How does an antibody grip a surface where carboxylates lie right beside greasy side chains? Covering hydrophobic atoms is usually favorable, but taking water away from a charge is costly unless a polar partner replaces it. That is the problem posed by this site on an HTH LytTR-type domain-containing protein from Paenibacillaceae.

The target: MAGLAVQTRDLYEDFEVERDILFFKLGSHGQVSFHGQNYNLKKRMSADEVQTLTRHASFVRLKSDCYVNAGKVSSIEDDRLYFGAKDAKSLTVSKRQQQLVRERMGR

The starting antibody Fv: VH: EVQLVESGGGLVQPGGSLRLSCATSGFTFKKYLMSWVRQPPGKALEWLGFIHSKMLMYTTEYSASVKGRFSISRDNSQSILYLQMNTLRAEDSATYYCARGGDKSNNMAYWGQGTSVTVSS VL: DIVMTQSPSSLAVSAGEKVTMSCKSSQSLLFEVFNINFLAWYQQKPGQSPKLLIYWASNRESGVPDRFTGSGSGTDFTLTINGVQAEDLAVYYCKQSFNGYTFGGGTKLELK

Backbone model:
């Protein structure tokens, strides 16, 4: 069972993307879906903020709309990135995407 | 009410250092990008750098003209923005403004009144 | 480094006239993901701090009169004042926010 997302304004406004976020996805109308270890947060962001996120060195672009925090990847198995135990969050990735993540993890 | 008040300007010798402060109130400081901009007398505005919000990891960017000599920091517990200026030169003489990013874009929607810095012997 | 060039450097017009001023960037300011140009316009009246007028090339900041219109895309941008008023006496700056910030040199508006 996935953990319950904690949704207080103060909690979400205090998070740091590099420290707290495993991956994020770009949605329509400036929505960004931030995926933390035990929660998900959708936040409407300015175009300027989105550009800043997509340029940040901690994140590897997997798709046009999906960016992963390479420092949070614990393993890559069966064409999936894992962020902890096998029942934790994971992302399906191509072989090229796996190579991109491995290169960032080694650094 | 959003307020930004710069201080710490004054006369300084070439090669010296100076730290400017921007005291803020009326908003949750850590949620906003903050910028420093200067303007020599009678001349154009020049962006110096900014420091991002907490969510964007307080990362900094600087103009090429000051990179390596100036640094931007923030004290989020006291809601104060700082500009540390080292190795000052005569061409650094200007009015210095702090500015807060807007709610819809990072553009500088709120400005302080400015503080004057004069670099001369 | 993105270079911003404004023209003219100054101009004088009569109250009620239409004014246009140009801002050109050395590279495109278009963020294609959202189709947004990272170009802003600022007004600085004599003895005052700058004031944001226009963001994302064409969006008026709250409280800015609708006589101020921003337009353009990519590398070429225009600020238009439809029916200039006495309080519009100022220097107008464009600024890119695509990579760091860069201000243009300014256009000084004078009233005859």
């Amino acid at each position: 069972m996935a953990g319950l997302a904690v949704q207080t304004r103060d909690l979400y406004e205090d998070f740091e993307v590099e420290r707290d976020i495993l991956f994020f996805k770009l949605g329509s109308h400036g929505q960004v879906s931030f995926h933390g270890q035990n929660y998900n947060l959708k936040k409407r962001m300015s175009a300027d903020e989105v550009q800043t996120l997509t340029r940040h060195a901690s994140f590897v672009r997997l798709k046009s709309d999906c960016y992963v925090n390479a420092g949070k990847v614990s393993s890559i198995e069966d064409d999936r990135l894992y962020f902890g135990a096998k029942d934790a969050k994971s992302l399906t990735v191509s072989k090229r995407q796996q190579q991109l993540v491995r290169e960032r993890m080694g650094r | 009410e959003v307020q930004l008040v710069e201080s710490g300007g004054g006369l300084v010798q070439p090669g010296g250092s100076l730290r400017l402060s921007c005291a803020t109130s009326g908003f949750t400081f850590k949620k906003y990008l903050m910028s420093w901009v200067r303007q020599p007398p009678g001349k154009a505005l020049e962006w110096l750098g900014f420091i991002h919000s907490k969510m964007l990891m307080y990362t900094t960017e600087y103009s090429a003209s000051v990179k390596g000599r100036f640094s931007i920091s923030r004290d989020n517990s006291q809601s104060i923005l700082y500009l540390q200026m080292n190795t000052l030169r005569a061409e650094d003489s200007a009015t210095y403004y702090c500015a807060r990013g807007g709610d819809k874009s990072n553009n500088m929607a709120y400005w302080g009144q400015g503080t004057s810095v004069t670099v001369s012997s | 480094d993105i270079v911003m060039t404004q023209s003219p450097s100054s101009l004088a017009v009569s109250a009620g006239e239409k004014v246009t001023m140009s801002c050109k960037s050395s590279q495109s300011l278009l963020f294609e993901v959202f189709n947004i140009n990272f170009l802003a316009w600022y007004q600085q009246k004599p003895g005052q701090s700058p004031k944001l007028l226009i963001y994302w090339a064409s969006n008026r900041e709250s409280g800015v009169p609708d006589r101020f219109t921003g337009s353009g895309s990519g590398t070429d941008f225009t600020l238009t004042i439809n029916g200039v008023q006495a309080e519009d006496l100022a220097v107008y700056y464009c600024k890119q926010s695509f990579n760091g910030y860069t201000f243009g040199g300014g256009t000084k508006l004078e009233l005859k």

H: and L: mark the antibody's heavy and light chains, target residues have no prefix, and numbering runs sequentially along each chain. Every structure and outcome here is a prediction, with no binding experiment behind it.

## L:F38→K

In CDR-L1, L:F38 rests against A47, D48 and Q51. What happens with a lysine near that aspartate?

The mutant ranks lower than the starting design. It has no reliable pose, so we can only suspect that the ring's packing is missed.

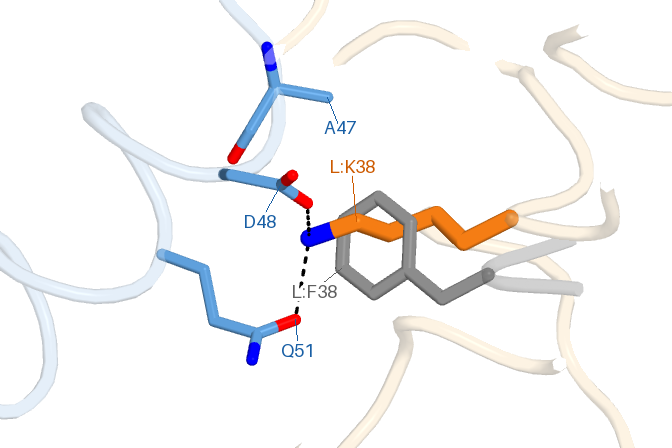
L:F38→K beside A47, D48 and Q51, with the old side chain gray, the new one orange and target residues blue. Throughout, dashed lines are the polar contacts of just the one model drawn; the text goes by what most predictions agree on, which may be fewer bonds.

## H:T59→Y

H:T59, in CDR-H2, makes no lasting contact with the target. How does a tyrosine fare there?

Predicted affinity is higher, and this becomes the best design so far. The ring reaches T52, while H:L33 meets D48 and H:H52 meets D48 and E49. In this setting, the added packing seems to outweigh L:F31 leaving V50.

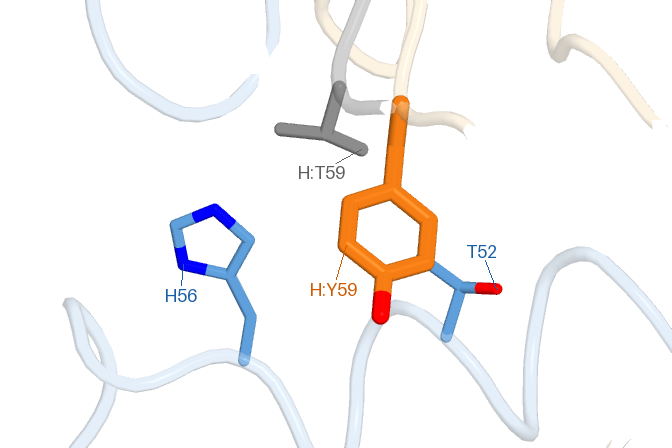
H:T59→Y with T52 and H56.

## L:S97→D

L:S97, in CDR-L3, makes a backbone hydrogen bond to Q51. Does changing its side chain to aspartate matter?

The modelled interaction gets far weaker. The Q51 bond disappears, as does a backbone bond between H:K104 and A47. The aspartate grazes D48, so repulsion between acids may contribute.

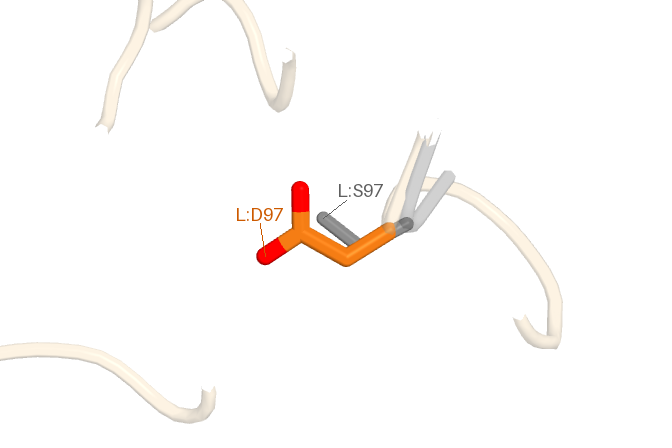
L:S97→D, with the old binder laid onto the new pose and no target residue near enough to draw.

## L:F34→H

L:F34, in CDR-L1, covers G30, A47 and V50. What about histidine's smaller, more polar ring?

It underperforms in silico. Histidine keeps A47 and V50 but misses G30, and this nonpolar patch probably suits phenylalanine better.

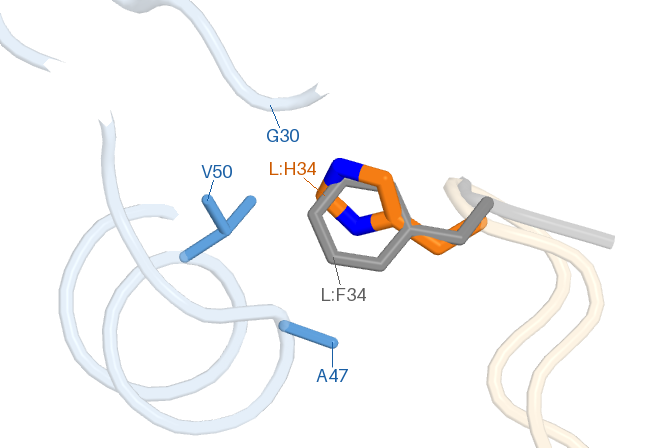
L:F34→H against G30, A47 and V50.

## H:K31→Y, H:K54→S and H:Y59→S

H:K31 in CDR-H1 brushes E49, while in CDR-H2, H:K54 forms a salt bridge with E16 and H:Y59 lies on T52. What if the first becomes tyrosine and the others serine?

Predicted affinity is far lower. The pose shifts, leaving the tyrosine without a steady partner, H:S54 just reaching Q7 and H:S59 skimming L4. Losing both charge pairing and packing is a plausible cause, but no single substitution can be blamed.

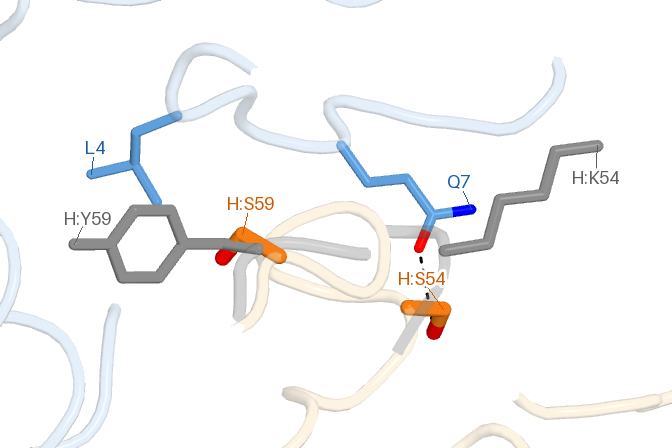
H:K54→S and H:Y59→S near L4 and Q7, with the old binder laid onto the new pose.

## H:K30→H

H:K30, in CDR-H1, pairs its charge with D14. Can histidine do the job?

This mutant ranks lower. Histidine, shorter and mostly neutral, holds no steady contact. The pose also shifts and contacts with A47 and D48 are lost, so the missing salt bridge need not be the cause.

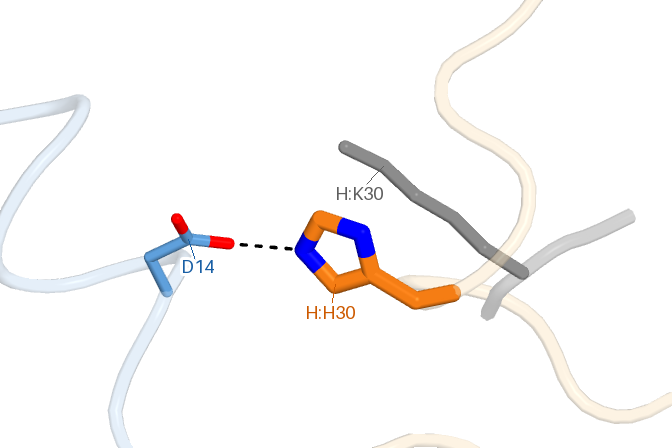
H:K30→H near D14.

## L:F98→Y

L:F98, in CDR-L3, makes backbone hydrogen bonds to Q51 and R55. What does adding a hydroxyl to its ring do?

The modelled interaction gets stronger, and the tyrosine is carried forward. Those bonds persist, and H:N106 gains a hydrogen bond to Q51, suggesting an indirect benefit.

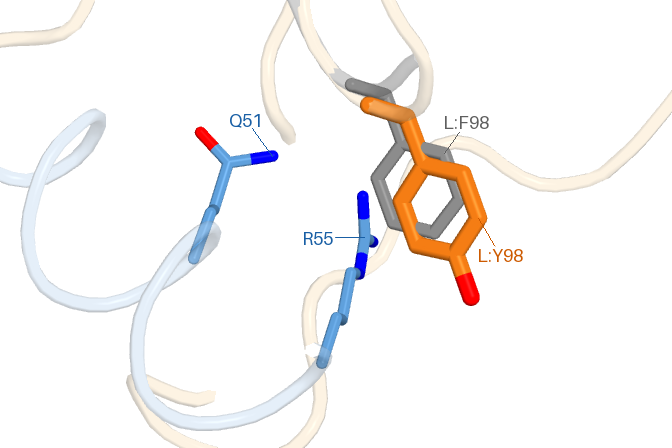
L:F98→Y with Q51 and R55.

## H:S105→M

H:S105, in CDR-H3, lightly touches S46, A47 and D48. What comes of methionine's longer reach?

It underperforms in silico by a wide margin. Methionine only skims H29, G30, M45 and S46, while hydrogen bonds from H:K104 to A47 and from H:N106 and L:S97 to Q51 vanish. Its bulk probably unseats these neighbors.

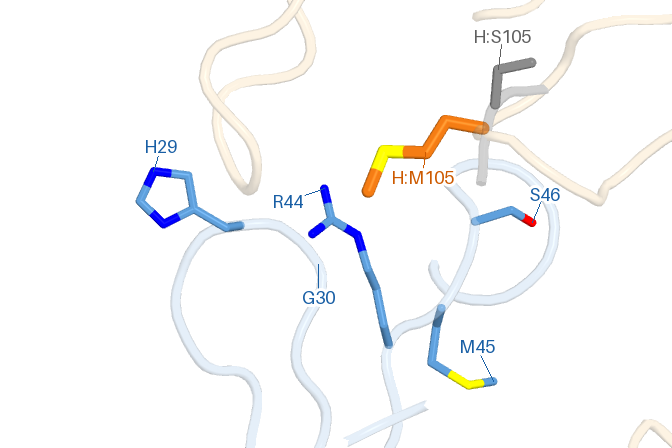
H:S105→M near H29, G30, R44, M45 and S46, with the old binder laid onto the new pose.

## H:M57→S

H:M57, in CDR-H2, lies against the target's V17, E18 and H56. Would serine suit these partly polar surroundings?

Predicted affinity is lower. Serine hydrogen-bonds to the backbone of E18, apparently too little to repay the packing lost here and around D48 and E49. H:K54 also ends up near the like-charged R19.

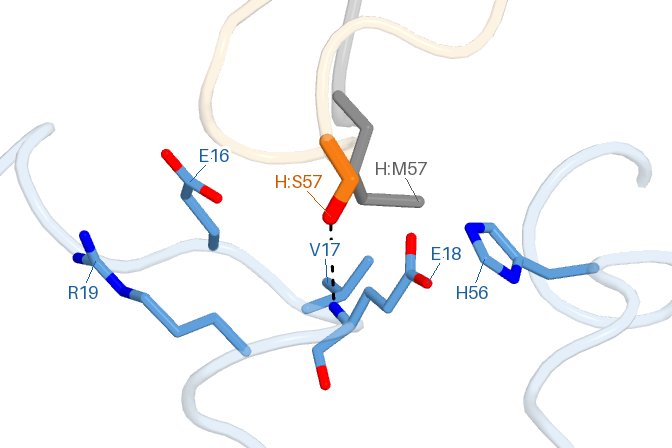
H:M57→S among the target's E16, V17, E18, R19 and H56.

## L:I36→V

L:I36, in CDR-L1, has no steady target partner in the best design so far. Does trimming one carbon make a difference?

The mutant ranks far lower. Valine grazes A47, the pose shifts, and heavy-chain packing on D48 and E49 is lost. Its own contacts do not explain so large an effect; perhaps isoleucine braces the loop.

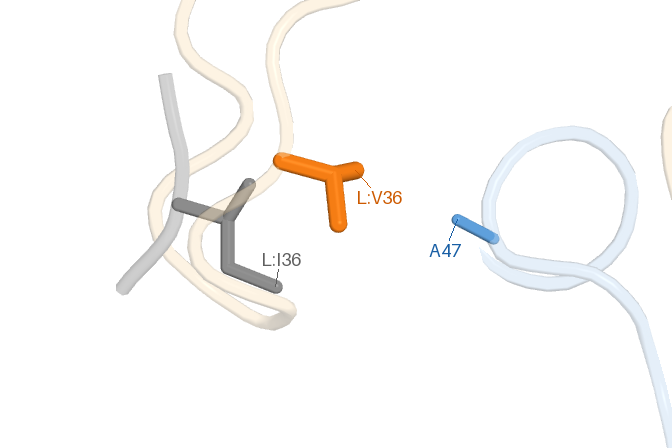
L:I36→V near A47.

## H:K30→R

In the best design so far, H:K30 no longer holds a steady contact. What does arginine bring?

The modelled interaction gets weaker, even though arginine forms a salt bridge with D14. The contacts leave this result unexplained.

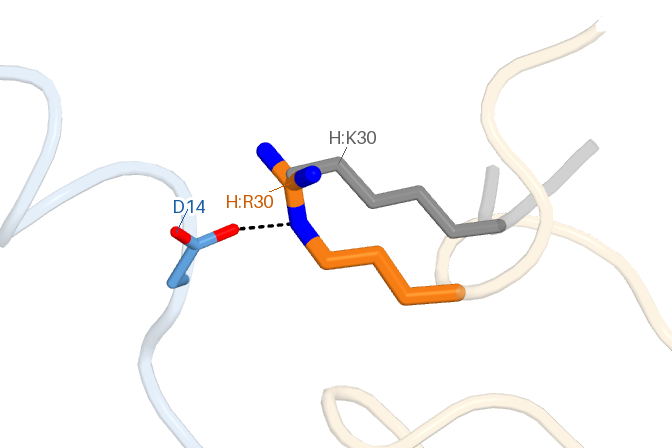
H:K30→R beside D14.

## H:K104→I

H:K104, in CDR-H3, bonds backbone to backbone with A47. How does a branched, uncharged isoleucine compare?

Predicted affinity is about the same, and lysine stays. The hydrogen bond survives, suggesting that the main chain does the work here.

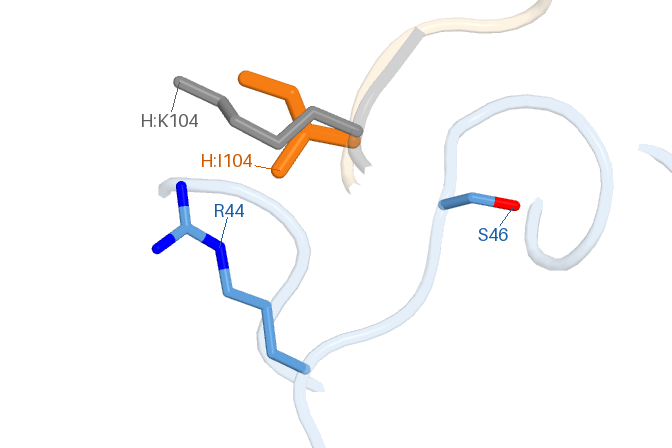
H:K104→I with R44 and S46.

## H:M55→F

H:M55, in CDR-H2, nestles among F15, K43 and M45, its backbone bonded to that of V17. Is phenylalanine a better fit?

It underperforms in silico. The ring keeps those contacts and adds packing with V17 and the target's F34, but H:L33 leaves D48 and H:H52 leaves D48 and E49. Accommodating a rigid ring here may cost fit elsewhere.

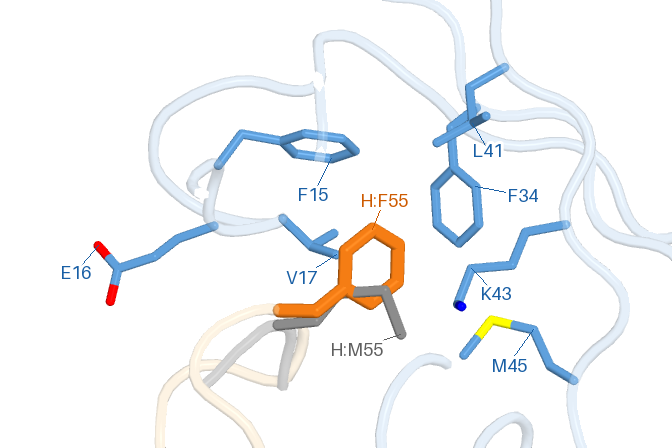
H:M55→F among the target's F15, V17, F34, K43 and M45.

## H:H52→R, H:L56→F and H:M57→S

Within CDR-H2, H:H52 touches D48 and E49 and hydrogen-bonds to T52; H:L56 covers E49, T52 and L53; and H:M57 meets V17, E18 and H56. What if they become arginine, phenylalanine and serine together?

The mutant outperforms the best design so far in silico and replaces it. In a shifted pose, arginine bonds to T52, phenylalanine covers the same residues as leucine, and serine bonds to E16. H:M55 gains packing on V17, while H:Y59 leaves T52. Since serine alone ranks lower, the gain presumably depends on one or both of its companions.

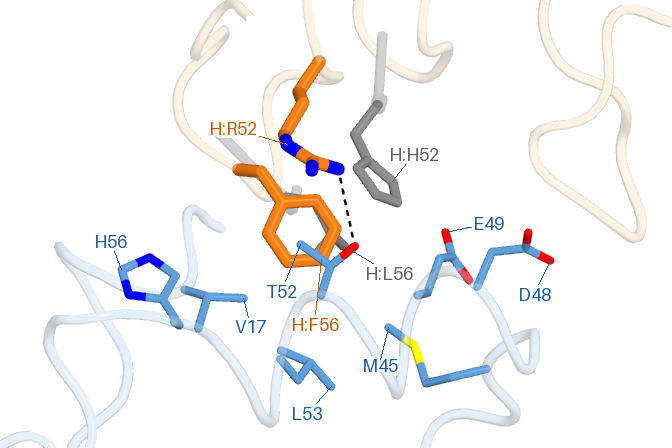
H:L56→F and H:H52→R with target residues including D48, E49, T52 and L53.

## H:S105→K

H:S105 now just brushes D48. Does a positive charge belong next to that acid?

Predicted affinity is far lower. Lysine finds no steady partner, the pose moves, L:W56 loses A47 and D48, and H:K30 loses a salt bridge to D14. As with methionine, the position seems short of room for a long side chain.

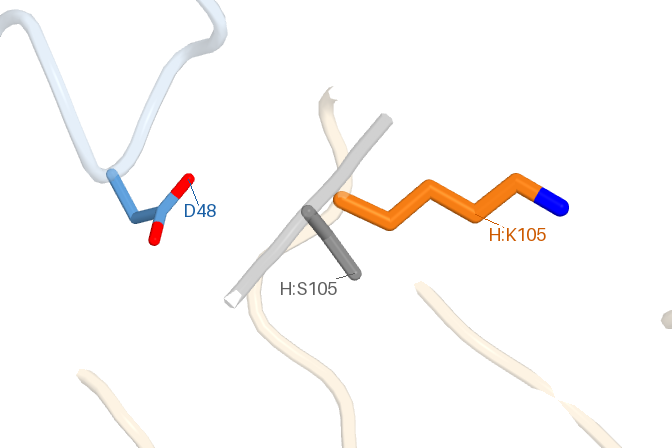
H:S105→K near D48.

## H:Y59→T

H:Y59 now hydrogen-bonds to E18. What happens if the original threonine returns?

The mutant ranks higher and is kept. Threonine has no steady contact, and H:R52 loses its hydrogen bond to T52, so the contacts do not account for the gain. Tyrosine's earlier advantage may have depended on the previous CDR-H2 and its pose.

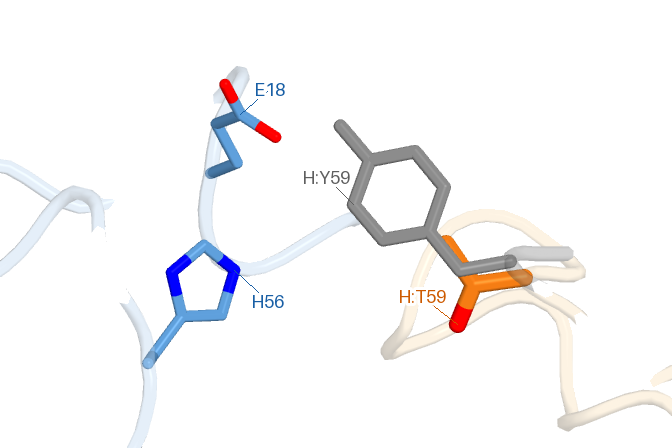
H:Y59→T with the target's E18 and H56.

## What the predictions favor

That last mutant is the best overall, ranking far higher than the start, with a confidently predicted interface. It carries H:H52→R, H:L56→F, H:M57→S and L:F98→Y.

Its sequence: VH: EVQLVESGGGLVQPGGSLRLSCATSGFTFKKYLMSWVRQPPGKALEWLGFIRSKMFSYTTEYSASVKGRFSISRDNSQSILYLQMNTLRAEDSATYYCARGGDKSNNMAYWGQGTSVTVSS VL: DIVMTQSPSSLAVSAGEKVTMSCKSSQSLLFEVFNINFLAWYQQKPGQSPKLLIYWASNRESGVPDRFTGSGSGTDFTLTINGVQAEDLAVYYCKQSYNGYTFGGGTKLELK

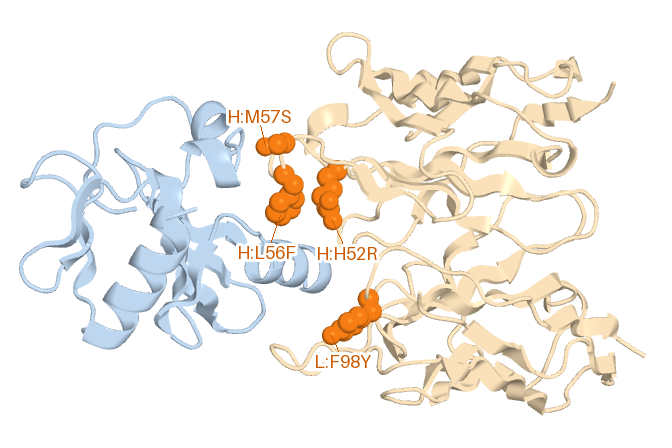
The final complex, with the target pale blue, the binder pale orange and side chains that differ from the start as orange spheres.

So what does this target want? The predictions favor aromatic rings along the helix from A47 to R55. L:F31, L:F34 and L:F38 cover A47, V50 and Q51, L:W56 hydrogen-bonds to D48, and L:Y98 holds Q51 and R55 through backbone bonds. H:F56 and H:R52 meet T52, favored as a set with H:S57, and with threonine at H:59 once that set is present.

Next to the helix, flexible H:M55 suits the patch formed by F15, V17, K43 and M45. Lysines at H:30, H:31 and H:54 face the acidic stretch of E13, D14 and E16.

The models also favor keeping serine at H:105 and L:97, and isoleucine at L:36, however little target they touch. They argue against long side chains at H:105, an acid at L:97, and polar replacements for L:F34 or L:F38. An extra salt bridge or a larger ring is not enough to raise predicted affinity, so each substitution has to be judged across the whole interface.